Mutations in a minibinder against an Actinospicaceae NUDIX hydrolase

The target was a NUDIX hydrolase from Actinospicaceae.

Target sequence: MTTIGFTPEETAAWYASVPKLALSANAVLRDPEGRVALVRNTYREGWSLPGGVVDDNEPPADACVREVREELGFEVSPDAPVRLLAVQWAERGQGPVQFLSLTFDVGVCPDPSALRPQEDEIAEIGFFAVDELPEDLRPFMRARMDAINAGGFHDVAYLESRLR

Starting minibinder: SDEDLDEVVDQLFQMTMKAFKKTGGNIKELVKFYMEILGVTEEEGLEMAKKFKKSAGKKSKELYELFKNQVLDFRARR

The two are predicted to dock like this:
Amino acid sequence: MTTIGFTPEETAAWYASVPKLALSANAVLRDPEGRVALVRNTYREGWSLPGGVVDDNEPPADACVREVREELGFEVSPDAPVRLLAVQWAERGQGPVQFLSLTFDVGVCPDPSALRPQEDEIAEIGFFAVDELPEDLRPFMRARMDAINAGGFHDVAYLESRLR
Amino acid sequence: SDEDLDEVVDQLFQMTMKAFKKTGGNIKELVKFYMEILGVTEEEGLEMAKKFKKSAGKKSKELYELFKNQVLDFRARR
Repeated sequence: MTTIGFTPEETAAWYASVPKLALSANAVLRDPEGRVALVRNTYREGWSLPGGVVDDNEPPADACVREVREELGFEVSPDAPVRLLAVQWAERGQGPVQFLSLTFDVGVCPDPSALRPQEDEIAEIGFFAVDELPEDLRPFMRARMDAINAGGFHDVAYLESRLR
Repeated sequence: SDEDLDEVVDQLFQMTMKAFKKTGGNIKELVKFYMEILGVTEEEGLEMAKKFKKSAGKKSKELYELFKNQVLDFRARR
């Protein structure tokens, strides 16, 4: 049986030609009252969802769980479902790279007082009702949370952020 | 808007910090990262990488502002 395939050189050339995007994963972690965990970073203003860049060859859901552990000191139960809530594409616009952000429901933190912010990068952890999100939540994150809330945390929201 | 730019800068900063830590601050690898992610020339990437590495011992806010200005200067050239 003969398999037709690319040489290593042809494979490398093909990968170099394929469009690229950056990939990030964010977490929705709620307290028992349904309030959403947000963080303030030490290096910039505003609230954001916990999360970060997905590592090479890392599933985005795993990145989400890892970031929650690293940033908040919270271990998502291995038995807890990690459910996709939103996919948000961001146009390259005036920046050098387009990106895709996936947001997952990682369940409930039963004791918010037990969380421990990662000192180097996280200045503060706060819990906010979904209808009382802070005014300085970044618009990218606010648009995402509004869509998730409109879908009742059941539907997967798809959004496009266009820098026009 | 400036707020959408802030999100892009934040993600790029996180990627740059990760690359910097992964390579132990290797200047050649950071230049490759700047070229690949930001689309700058090798000469531009070297200048940016040298400044970033020189500043890497500073507080995170100062390093972030340096990086933000690098991104803004890149945009101004387009």

All structures and changes in binding described here were predicted by computation, and none was confirmed by measurement.

1. Carrying Q11M and F33N, the modelled complex appeared more stable than with the starting design, and this variant became the running best. On binder helix 1, Q11 had hydrogen-bonded to target S24 and rested against target F99. Methionine gave up the bond and lay against target A22 and F99, which suggests that a nonpolar side chain suited this patch. Binder position 33 made no lasting target contact in either form, though its share of the gain was not isolated.

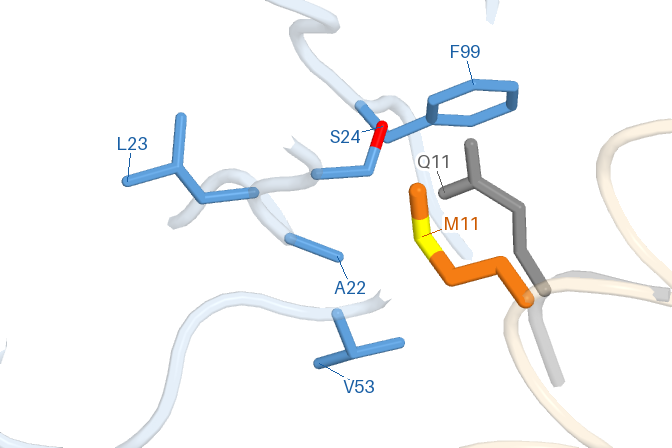
Q11M is shown with the old side chain in gray, the new one in orange, and target A22, S24, V53 and F99 in blue. Only one of the repeated predictions is pictured each time, with dashes for its possible hydrogen bonds; the text goes by what most predictions agree on, which may be fewer bonds.

2. The predicted change in binding for K61E was negligible, and the mutation was not kept. On binder helix 4, glutamate leaned on target Y43 just as lysine had, so this contact seemed indifferent to the sign of the charge.

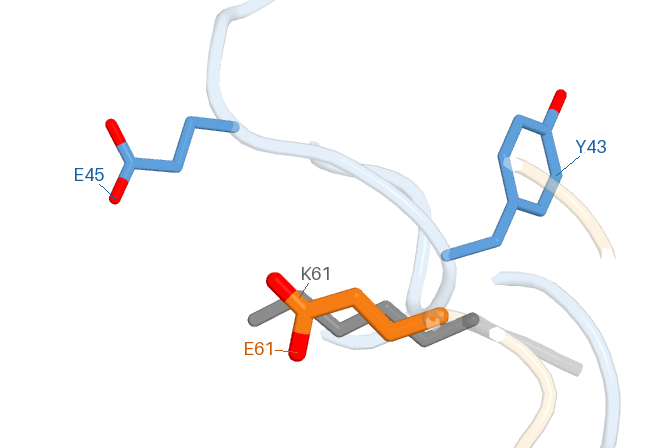
K61E is shown beside target Y43 and E45.

3. Following K61Y, the binder was expected to bind about as tightly as the running best, which stayed in place. Tyrosine also lay against target Y43. With basic, acidic and aromatic residues faring alike, binder position 61 looked tolerant.

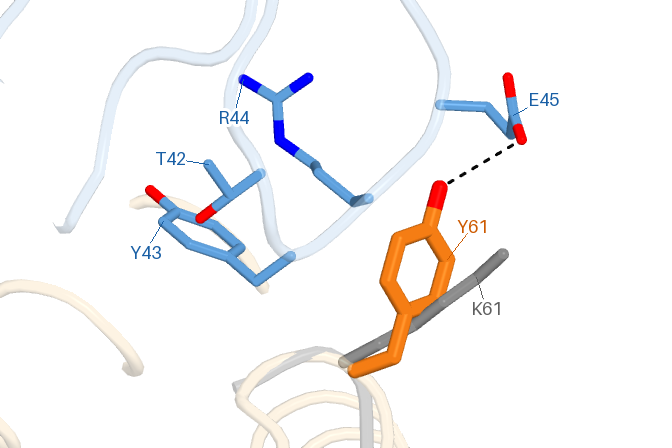
K61Y is shown with target T42, Y43, R44 and E45.

4. With Q14K and Y64I, the modelled complex appeared less stable than the running best, and both were dropped. Binder Q14 had hydrogen-bonded to the backbone of target V53, whereas lysine only grazed the target strand from G51 to V53. Binder Y64 had covered target Y43 and R44, but isoleucine reached only Y43. Losing either the amide's bond or the ring's broad face could explain the decline.

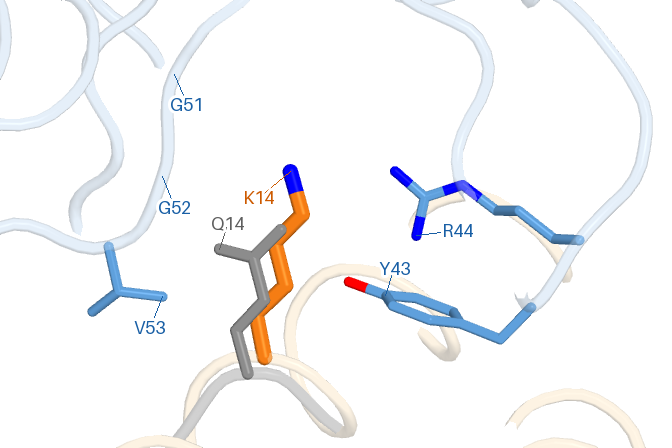
Q14K is shown with target G51, G52 and V53.

5. For E7R, F13W, Q14I and L38Y together, the predicted change was a large decrease in binding, and none was kept. The binder could not be placed reliably on the target, so only the old contacts offered clues. Binder E7 had formed a salt bridge with target R138, which arginine would tend to repel, and isoleucine could not reproduce the hydrogen bond of binder Q14. Binder F13 and L38 had touched target Y43 and P96, respectively, where larger rings may have fitted poorly.

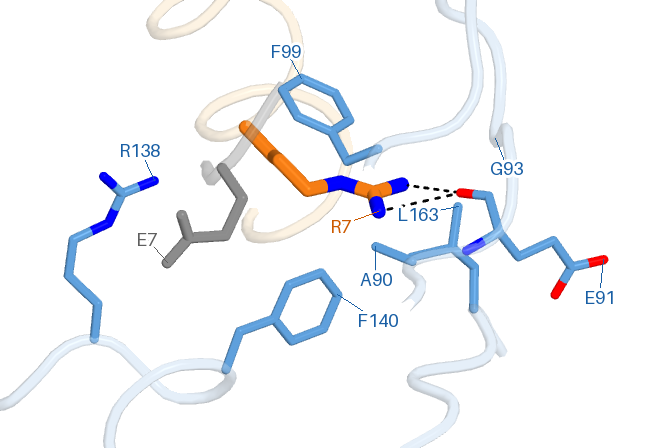
E7R is shown among target residues including F99, R138 and F140.

6. After D4L and S60P, the binder was predicted to bind more tightly, and it became the running best. Binder D4 had touched target L163, and leucine extended that contact along target S161 and R162. On binder helix 4, proline exchanged serine's hydrogen bond to target T42 for close contact with target T42 and Y43. Added nonpolar surface at either site may have outweighed the loss of a salt bridge between binder D10 and target R138.

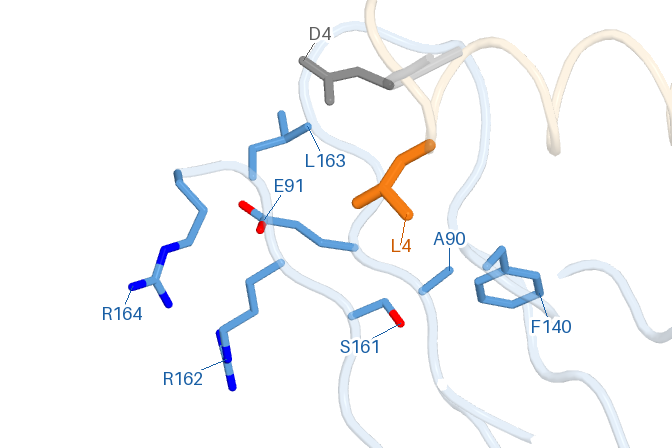
D4L is shown with target F140, S161, R162 and L163.

7. Carrying L5V and F13I, the computed complex looked less stable than the running best, so neither was retained. Binder position 5 had no persistent contact with the target before or after, and isoleucine at position 13 still met target Y43. Elsewhere, binder L4 slipped from target S161 and R162, and binder K21 lost its salt bridge to target E121. The new β-branched residues may have suited helix 1 less well, but their own contacts did not explain the result.

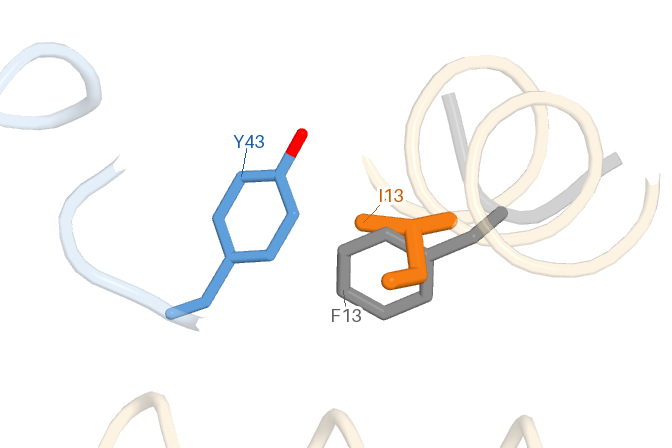
F13I is shown next to target Y43.

8. The computed effect of M11L on binding was essentially nil, and methionine stayed. Leucine kept the contact with target F99 while trading target A22 for V53. This nonpolar patch apparently accepted either hydrophobic shape.

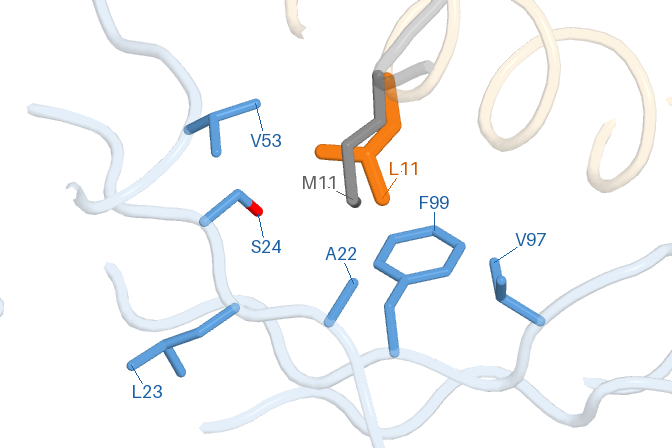
M11L is shown with target A22, V53, V97 and F99.

9. Following V8Y and Y64V, the binder was expected to bind less tightly than the running best, and both were discarded. Binder V8 had sat against target P96 and F99. Tyrosine spread further along that loop and hydrogen-bonded to the backbone of target E91, R92 and V97. Meanwhile, valine at binder position 64 lost target R44, as isoleucine had in step 4. That loss may have been decisive, or the bulky tyrosine may have carried a cost despite its new bonds.

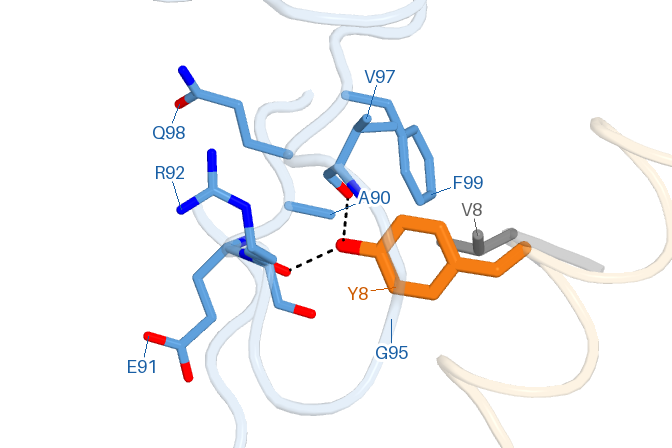
V8Y is shown with target E91, R92, G95, V97 and F99.

10. With V8I, M15L, Y64F and R75W, the modelled complex appeared more stable, and all four entered the running best. Binder I8 only brushed the target, around E91 to G93, F99 and L163. Binder L15 and W75 kept their predecessors' partners, target V53 and Q94. Binder F64 still covered target Y43 and R44, suggesting that the ring mattered more than the hydroxyl. Elsewhere, binder L4 gained target F140, and binder E7 moved its salt bridge from target R138 to R44. No single mutation could be credited.

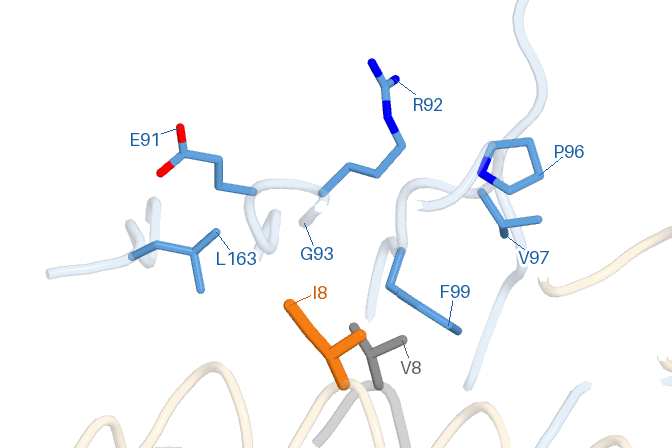
V8I is shown with target E91, R92, G93, F99 and L163.

11. The predicted change for D2H and K18Q was a decrease in binding, and the running best stood. Neither residue at binder position 2 held a steady contact with the target. Binder K18 had formed a salt bridge with target D55, despite the like charge of target R66 nearby. Glutamine touched target V53 and made only a hydrogen bond to D55. The charge pair may have been worth more than the relief from repulsion, although D2H could also have contributed.

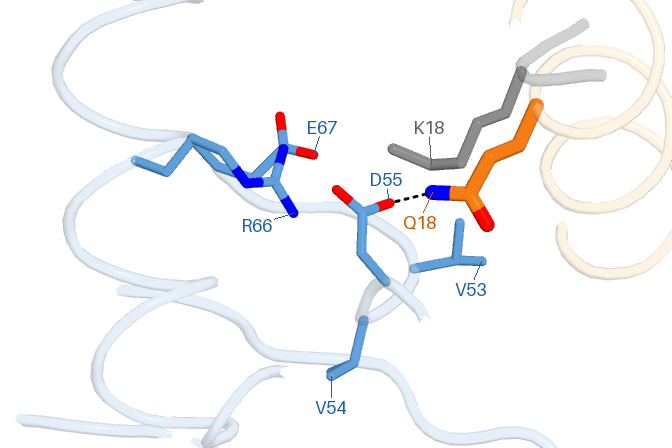
K18Q is shown with target V53, D55 and R66.

12. After E7R and D10E, the binder was predicted to bind far less tightly than the running best, and neither was kept. Glutamate at binder position 10 preserved aspartate's hydrogen bond to target Y43 and its salt bridges to target R44 and R138. Arginine at binder position 7 reached target S24 and F99, but it lost the bridge to R44 and placed a positive charge near R138. That reversal was the likelier cause, consistent with step 5, though E7R was never tried alone.

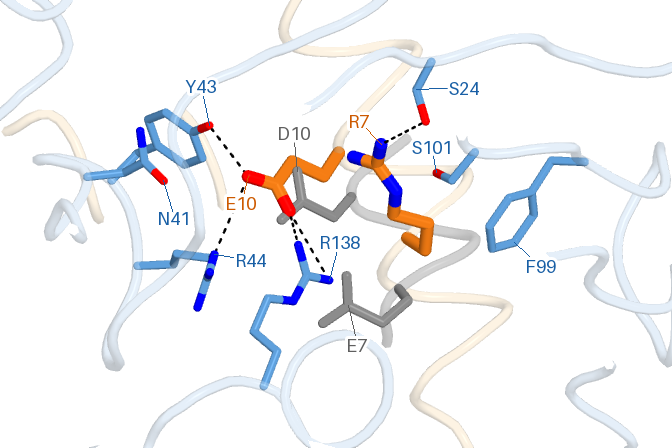
D10E and E7R are shown with target S24, Y43, R44, F99 and R138.

13. Carrying L4V and E36M, the modelled complex appeared about as stable as the running best, and the pair was not adopted. Valine at binder position 4 held target S161 and L163 while giving up A90, F140 and R162, so a smaller hydrophobic residue seemed sufficient. On binder helix 2, E36 had only skimmed target P96 and V97, and methionine made no lasting contact.

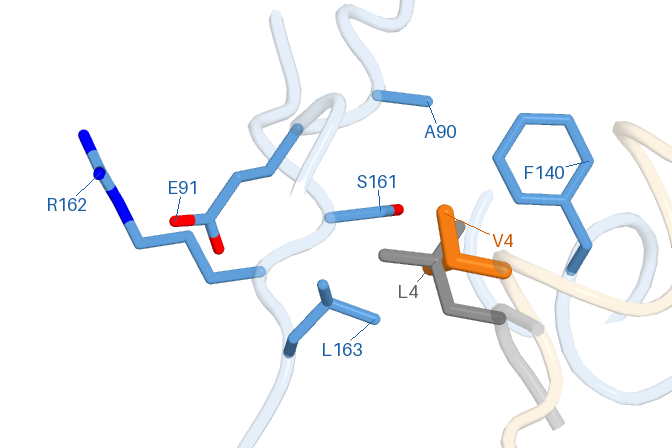
L4V is shown with target A90, F140, S161, R162 and L163.

14. For L38R and F64V, computed binding fell far below that of the running best, and both were dropped. No dependable arrangement of the complex emerged. Valine removed the binder ring that had covered target Y43 and R44, echoing steps 4 and 9. Binder L38 had made only glancing contact with target P96, so any harm from arginine there may have involved the binder's own fold.

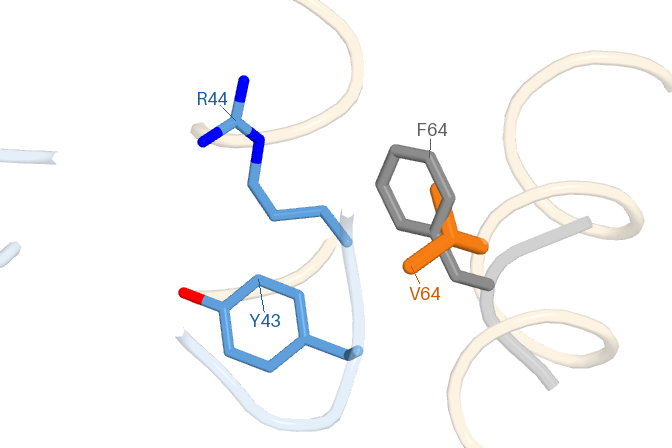
F64V is shown beside target Y43 and R44.

15. Following E3P, the binder was expected to bind more tightly, and it became the running best. Proline kept glutamate's contact with target P139 and added target R164. Its neighbour, binder D2, now settled against target L163 and R164 and hydrogen-bonded to the R164 backbone. Proline is often comfortable at the start of a helix, and it may have steadied this end of the binder against the target's tail.

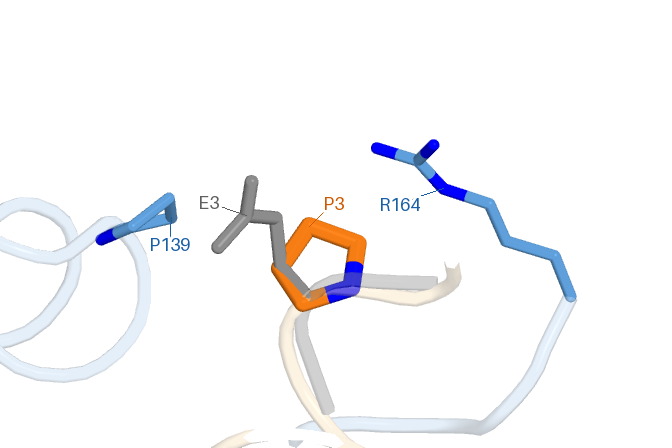
E3P is shown with target P139 and R164.

16. With D2I, the modelled complex appeared less stable than the running best, and aspartate stayed. Isoleucine in this binder loop lost the contact and backbone hydrogen bond with target R164 and only grazed target L163. The site seemed to favor a small polar side chain over added hydrophobic bulk.

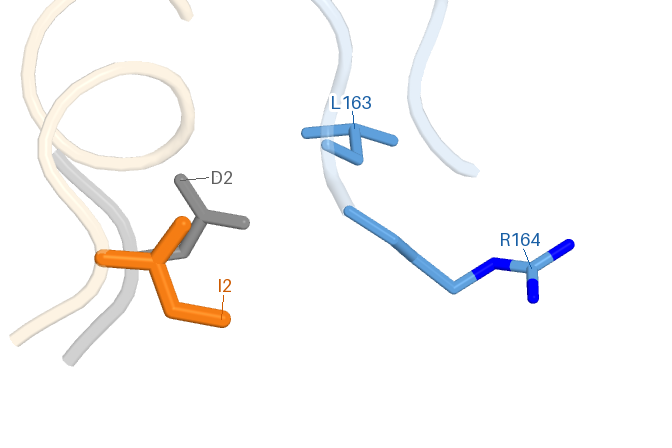
D2I is shown with target L163 and R164.

The best design overall came from step 15 and was predicted to bind far better than the start. It carried E3P, D4L, V8I, Q11M, M15L, F33N, S60P, Y64F and R75W.

Final sequence: SDPLLDEIVDMLFQLTMKAFKKTGGNIKELVKNYMEILGVTEEEGLEMAKKFKKSAGKKPKELFELFKNQVLDFWARR

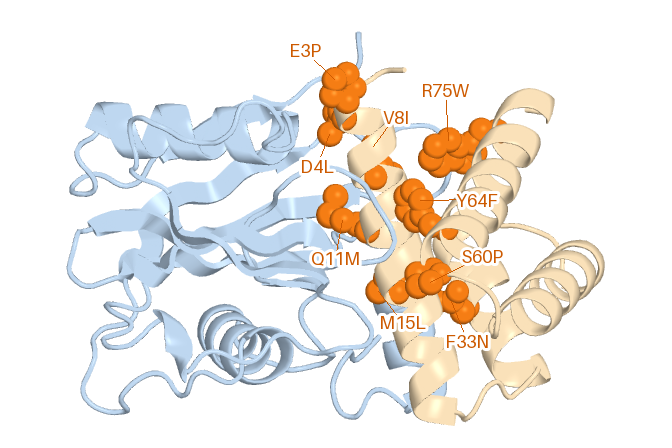
The whole final complex is shown with the target in pale blue, the binder in pale orange, and side chains that differ from the start as orange spheres.

Against this target, the predictions favored an interface carried by binder helix 1 and supported by helix 4. Near the binder's N-terminus, they favored D2 and P3 against target R164, both backed by single mutations, and leucine or valine at position 4 against target L163. Further along, they favored acidic residues at binder positions 7 and 10 facing target R44 and R138, and methionine or leucine at position 11 against target F99. The best design also held binder Q14 and L15 against target V53, and paired binder K18 and K21 with target D55 and E121. Around target Y43, the predictions favored binder F13, P60 and an aromatic ring at position 64, while position 61 tolerated varied chemistry.

The predictions disfavored isoleucine at binder position 2. They also disfavored designs with arginine at position 7, a branched aliphatic residue at position 64, or replacements of binder F13, Q14, K18 or L38. Those warnings came from combined mutations, so the blame on any one position remains an inference.